# Editing a minibinder against an Undibacterium porin family protein

The target is a porin family protein from Undibacterium.

Target sequence: MLKQSLAVLALLTAFASAHAQTQPATPFYVGVDLGKSRIDDDHSSNKTSYGMFGGYKFNDHFAAELSLRHLAKDGDAKLTQAGLTVVATAPLTNDFSLLARLGYNRLRVSSDQGSDGESAAMFGLGTSYQINKQMSLRAEFQRYRSNITSVNAGVQYSF

Starting binder sequence: PSPHEREFLETLLIQLEDADEILTMVIRALENSAHPFQEGIRVPKFMRAVVRELIRLTRERLAQ

Computed backbone of the complex, before any changes:
Amino acid sequence: MLKQSLAVLALLTAFASAHAQTQPATPFYVGVDLGKSRIDDDHSSNKTSYGMFGGYKFNDHFAAELSLRHLAKDGDAKLTQAGLTVVATAPLTNDFSLLARLGYNRLRVSSDQGSDGESAAMFGLGTSYQINKQMSLRAEFQRYRSNITSVNAGVQYSF
Amino acid sequence: PSPHEREFLETLLIQLEDADEILTMVIRALENSAHPFQEGIRVPKFMRAVVRELIRLTRERLAQ
Repeated sequence: MLKQSLAVLALLTAFASAHAQTQPATPFYVGVDLGKSRIDDDHSSNKTSYGMFGGYKFNDHFAAELSLRHLAKDGDAKLTQAGLTVVATAPLTNDFSLLARLGYNRLRVSSDQGSDGESAAMFGLGTSYQINKQMSLRAEFQRYRSNITSVNAGVQYSF
Repeated sequence: PSPHEREFLETLLIQLEDADEILTMVIRALENSAHPFQEGIRVPKFMRAVVRELIRLTRERLAQ
């Protein structure tokens, strides 16, 4: 309960604050990632994860990001995720940054028998490396709910 | 569409509909806040418009 309230508050605060911020030269971005997910309820199975994301940078430190991710497949069942998060970056060097993520996501198990979805607060922690003015790499641990996590590596293009 | 493309599009549609639900929840919370003037609501509204257009295109492709 506290974690979900904090995530919703963070999203609302970020969106309410957006108009007061100095906008970067390339405020929009898209990207893709690949990684491994872990689902402890299913006897600790490790699965390939992959996703795509798009976002808007409010300033050099904060962005809002929407993500769509495949987390697991087991036979006919698929686990998918859609998330809306705020991403904070803290520079360590000119090109290397720490990043943190907090937000909300909807997880859905789908099969031939139907589907069932669940919403939860989520967070992430990781790093990013700026290749050039428009492209960066990221490596990130994300927790979508108490028993579902992933480690992802991705590339981002800003425009 | 091919069987692989159809599976991809069906999964994408599920994800886009879940994204629309989250965005709608956030937009409604912003509209109902104690400070009704909210220039910042434009960002999630733009995101939702993009999501809804992608839903429309995905459904159209699946119907072929």

All structures and outcomes here are computed predictions, and none has been confirmed by experiment.

## Design 1: M47E

The starting binder is the first template, the best design so far. Met47, in its second helix, rests against target Ala64. Does M47E favour binding or disfavour it?

Result: It is predicted to disfavour it strongly. Glu47 only grazes target Ala64, Leu66 and Leu84, and contacts shift along the first helix. A charge is probably costly on this nonpolar patch. Met47 stays.

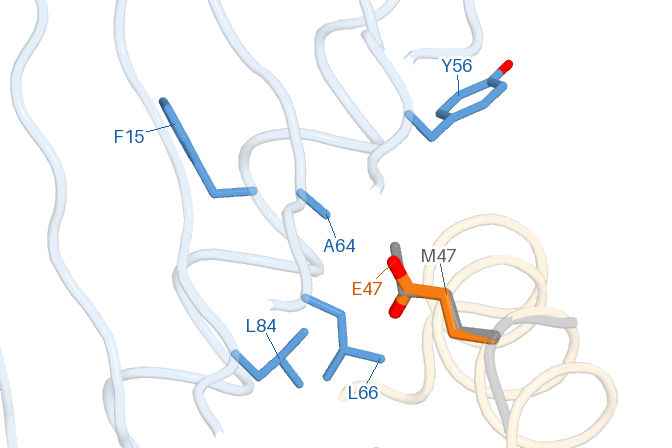
M47E near target Ala64, Leu66 and Leu84, with the old side chain gray, the new one orange and target residues blue. Each close-up shows one of several predicted models, with close polar atoms joined by dashes; some don't hold up in repeat predictions, and the text doesn't count them.

## Design 2: I22E

Ile22, in the binder's first helix, lies against target Leu84, Asn105 and Arg106. Should we worry about what I22E does to binding?

Result: Yes, binding is predicted to worsen greatly. No reliable pose emerges, so the new contacts are unknown. Losing hydrophobic packing may outweigh any attraction to Arg106. Ile22 stays.

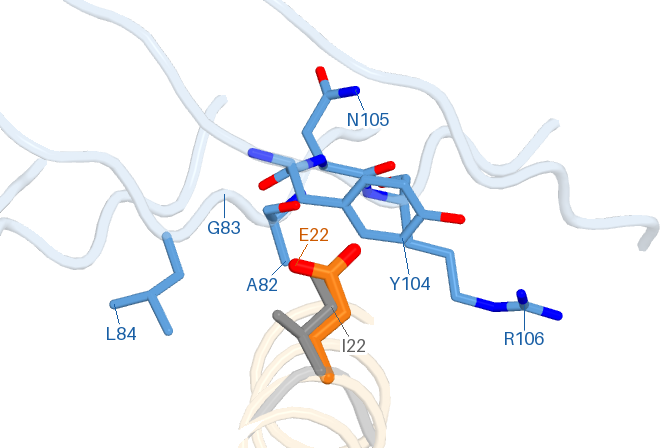
I22E, laid onto the template's pose, near target Leu84, Asn105 and Arg106.

## Design 3: M25Y

Met25, further along the first helix, touches target Tyr104. Does M25Y loosen the binder's hold?

Result: No, the predicted hold is about the same. Tyr25 finds no stable partner, and other contacts shift, suggesting that packing on Tyr104 is dispensable. Met25 stays.

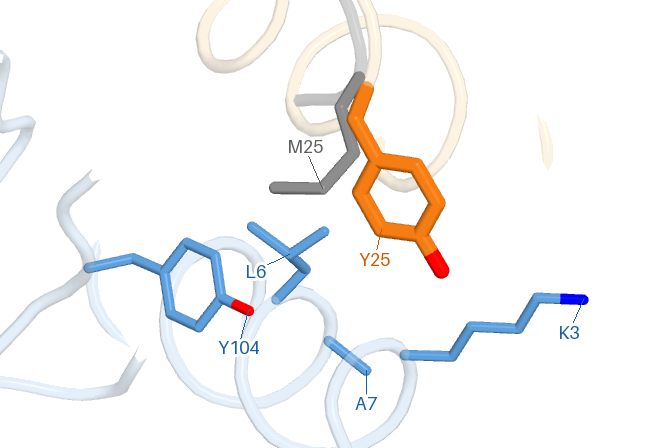
M25Y with target Lys3, Leu6, Ala7 and Tyr104.

## Design 4: Q15M

Gln15, midway along the first helix, sits against target Leu68 and Thr80 and hydrogen-bonds to the backbone of target Arg69. Does Q15M help binding or hinder it?

Result: It is predicted to help. Met15 gives up the hydrogen bond but packs against Leu68, Arg69 and Thr80. Binder Phe8 and Leu12 now reach target Met52, and binder Ile22 reaches target Ala82. A flexible, nonpolar side chain probably fits better beside Leu68. This design becomes the template.

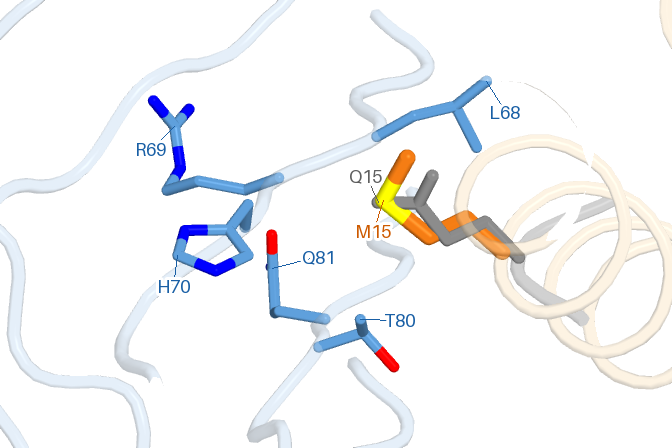
Q15M with target Leu68, Arg69 and Thr80.

## Design 5: E7R

Glu7, early in the first helix, forms salt bridges with target Lys73 and Lys78. Is E7R a cause for concern?

Result: Yes, binding is expected to weaken. Arg7 merely brushes Lys78 and cannot form the salt bridges. A positive charge likely suits these lysines poorly. Glu7 stays.

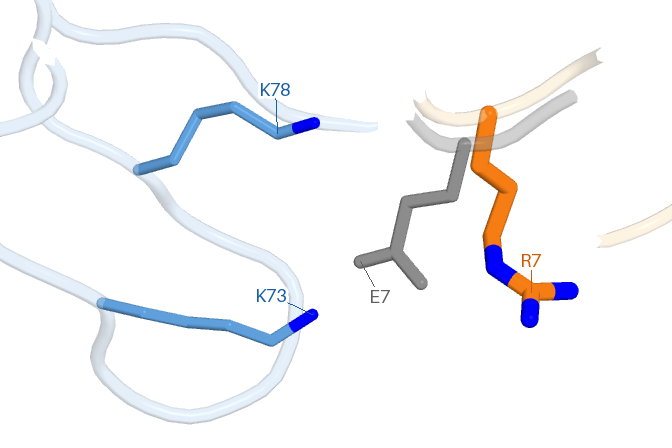
E7R with target Lys73 and Lys78.

## Design 6: E7Q

This edit replaces the same glutamate, paired with target Lys73 and Lys78, with its neutral amide. Does E7Q reduce the hold on the target?

Result: Yes, the modelled hold is reduced. Gln7 hardly touches either lysine. Since glutamine nearly matches glutamate in shape, the negative charge itself appears to matter. Glu7 stays.

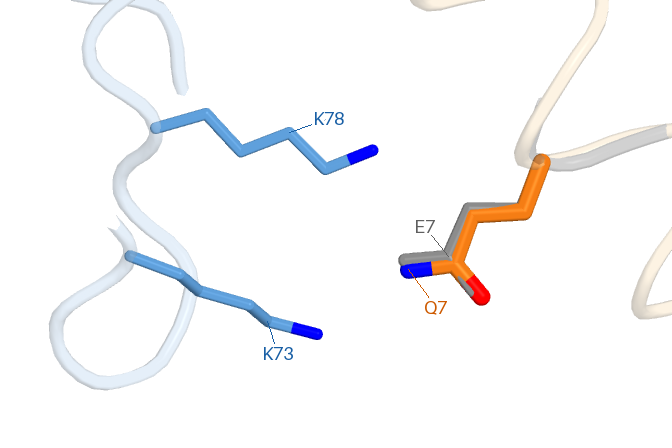
E7Q with target Lys73 and Lys78, the old binder laid onto the new pose.

## Design 7: F37Y

Phe37, in the loop between the binder's helices, leans on target Ala16. Does F37Y favour binding or disfavour it?

Result: Neither, the prediction suggests. Tyr37 also meets Ala16, so the added hydroxyl seems to make little difference. Phe37 stays.

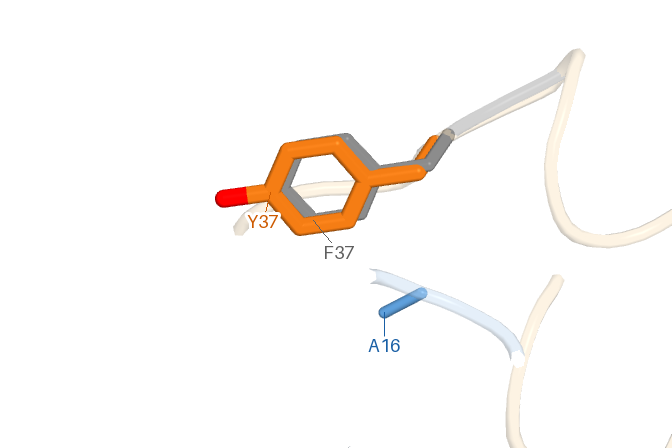
F37Y with target Ala16.

## Design 8: F8Q

Phe8, in the first helix, packs against target Met52. Should we worry about F8Q?

Result: No, predicted binding is much the same. Gln8 has no lasting contact, and binder Leu12 also slips off Met52. That patch apparently contributes little. Phe8 stays.

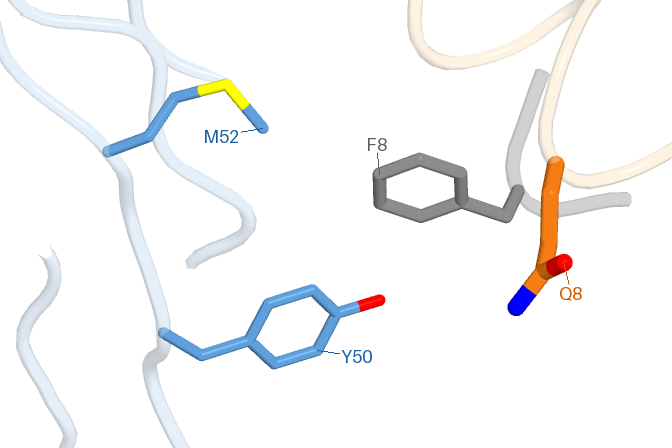
F8Q with target Tyr50 and Met52.

## Design 9: E21R

Glu21, in the first helix, lies against target Arg106 and forms a salt bridge with it. Does E21R loosen the hold?

Result: Yes, the predicted hold is weaker. Arg21 still touches Arg106, but brings a positive charge close to both it and target Arg108. Repulsion is the likely cost. Glu21 stays.

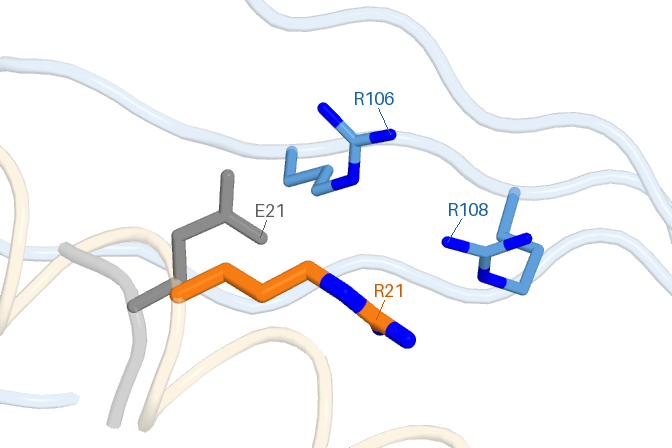
E21R with target Arg106 and Arg108.

## Design 10: P44L

Pro44, within the second helix, contacts target Phe15. Does P44L help binding or hinder it?

Result: It is predicted to help. Leu44 packs against target Leu84. Binder Phe37 and Glu39 gain contact with target Phe58, and binder Phe46 with target Phe28. Proline lacks the backbone NH that helices use for hydrogen bonding, so replacing it may let this helix settle better against the target. This design becomes the template.

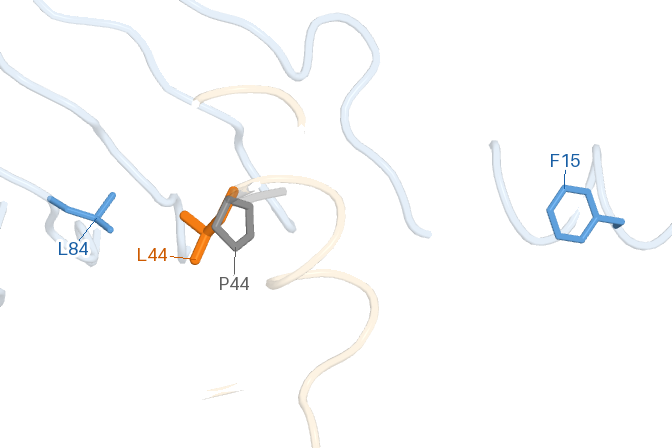
P44L with target Phe15 and Leu84.

## Design 11: V26T

Val26, late in the first helix, rests on target Leu84. Is V26T a cause for concern?

Result: No, it is expected to leave binding largely alone. Thr26 keeps the contact, probably because threonine has nearly the same branched shape as valine. Val26 stays.

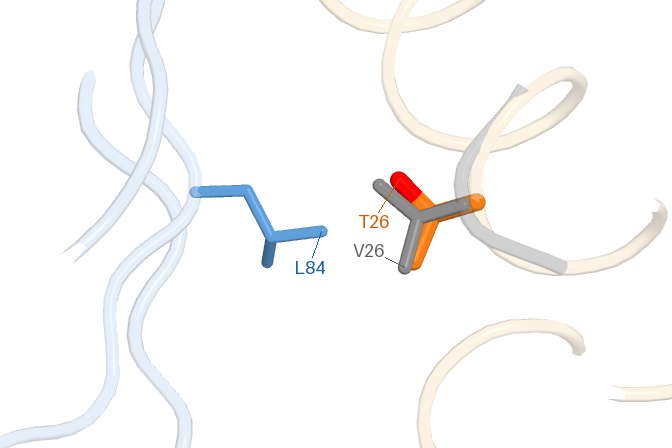
V26T with target Leu84.

## Design 12: L44A

The template's Leu44 reaches target Leu84 from the second helix. Does trimming it with L44A reduce the hold?

Result: No, the computed hold is about the same. Ala44 makes no consistent contact, while binder Met47 picks up target Glu65. The earlier gain therefore probably owes more to removing proline than to leucine's packing. Leu44 stays.

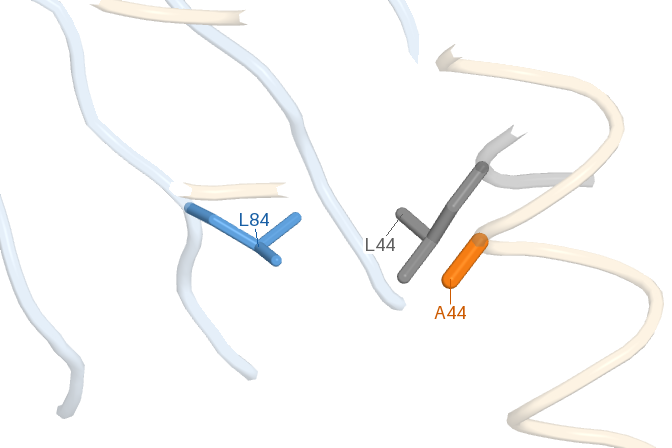
L44A with target Leu84.

## Design 13: M47Y

In the current template, Met47 lies over target Gly55 and Ala64. Does M47Y favour binding or disfavour it?

Result: It is predicted to disfavour it. Tyr47 packs against target Gly55 and Leu66 and hydrogen-bonds to the backbone of target Tyr56 and Ala64, while binder Phe46 loses target Phe28. The new bonds alone do not explain the decline. Taken with M47E, it suggests a site that prefers a pliable, nonpolar side chain. Met47 stays.

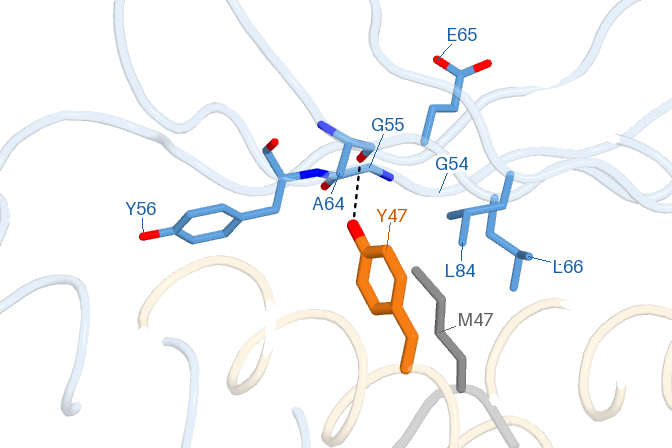
M47Y with target Gly55, Tyr56, Ala64 and Leu66.

## Design 14: E21T

Binder Glu21 still forms its salt bridge with target Arg106. Should we worry about E21T?

Result: No, predicted binding changes little. Thr21 scarcely reaches Arg106, so this salt bridge seems optional. That supports repulsion as the trouble with E21R. Glu21 stays.

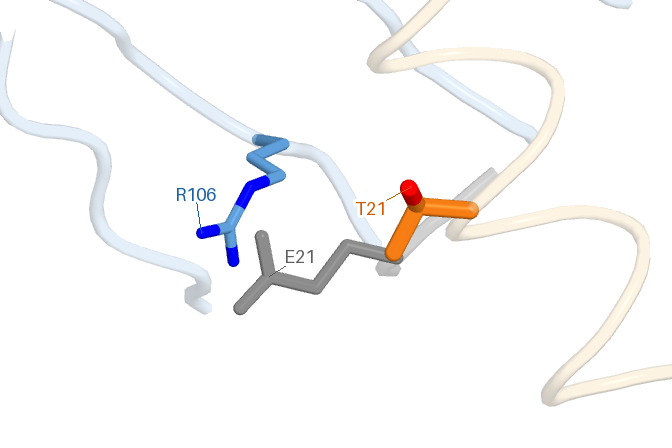
E21T with target Arg106.

## Design 15: L12D

Leu12, in the first helix, only skims target Met52 and Leu68. Does L12D loosen the hold?

Result: Yes, the modelled hold is weaker. Asp12 has no stable partner, although binder Thr11 and Met15 gain contact with target His70. The contacts say little about why. Aspartate may destabilise the helix or sit poorly near a nonpolar surface. Leu12 stays.

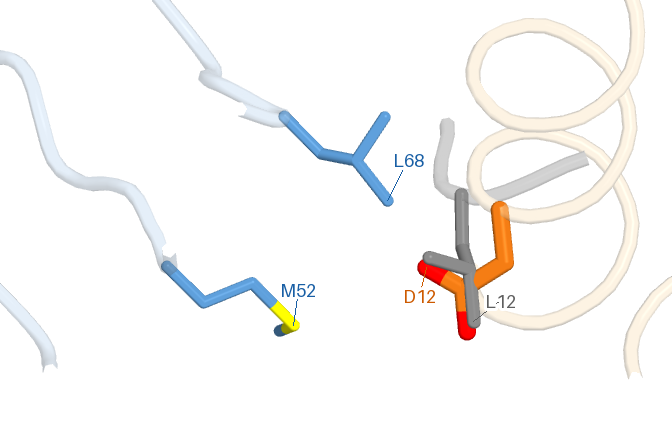
L12D with target Met52 and Leu68.

## Design 16: F37W

The binder's loop residue Phe37 now lies against target Phe58. Does F37W help binding or hinder it?

Result: Neither, according to the prediction. Trp37 keeps the Phe58 contact, and its larger ring seems to add nothing. Phe37 stays.

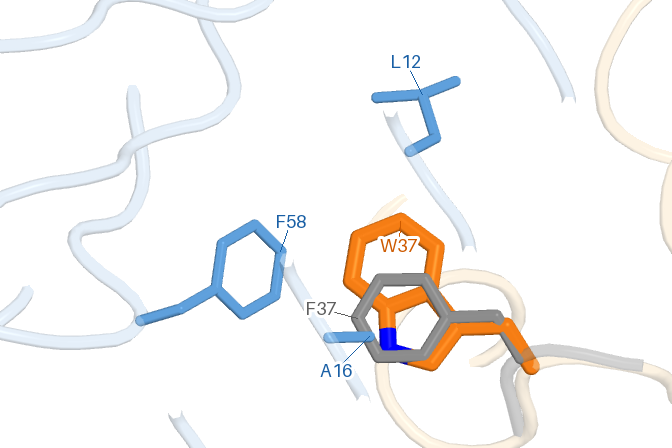
F37W with target Leu12, Ala16 and Phe58, the old binder laid onto the new pose.

## The final design

The best design carries Q15M and P44L. It is predicted to bind far better than the starting binder, and its interface is modelled with confidence.

Final binder sequence: PSPHEREFLETLLIMLEDADEILTMVIRALENSAHPFQEGIRVLKFMRAVVRELIRLTRERLAQ

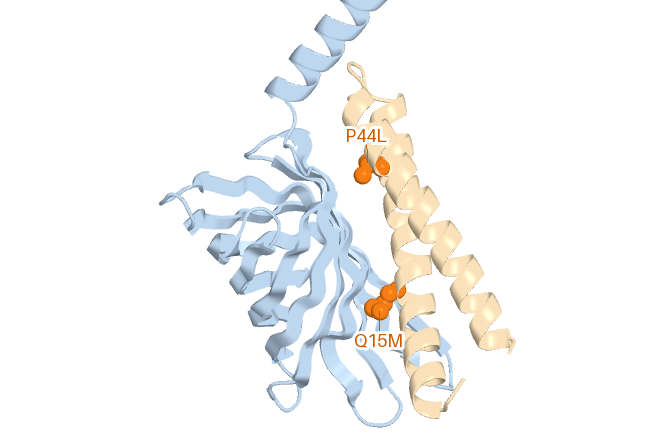
The final complex, with the target pale blue, the binder pale orange and the side chains that differ from the start as orange spheres.

## What this target wants from a binder

The predictions favour nonpolar side chains against the target's strands. Binder Ile22 covers target Ala82 and Leu84, Met15 lies by target Leu68 and Thr80, and Met47 sits over target Gly55 and Ala64. Binder Leu16, Ala19 and Leu23 extend this surface across target Leu66 and Leu68, though they are untested.

Beside the target's basic residues, the predictions favour acidic partners, notably binder Glu7 for target Lys73 and Lys78. Binder Asp18, also untested, pairs with target Arg106 and Arg108. Binder position 21 accepts glutamate or threonine.

Elsewhere the modelled binder has more freedom. Position 44 does well with helix-friendly leucine or alanine, position 37 accepts phenylalanine, tyrosine or tryptophan, and positions 8, 25 and 26 tolerate the substitutions tried.

The predictions argue against acidic residues at binder positions 12, 22 and 47, arginine at 7 or 21, loss of the charge at 7, tyrosine at 47 and proline at 44.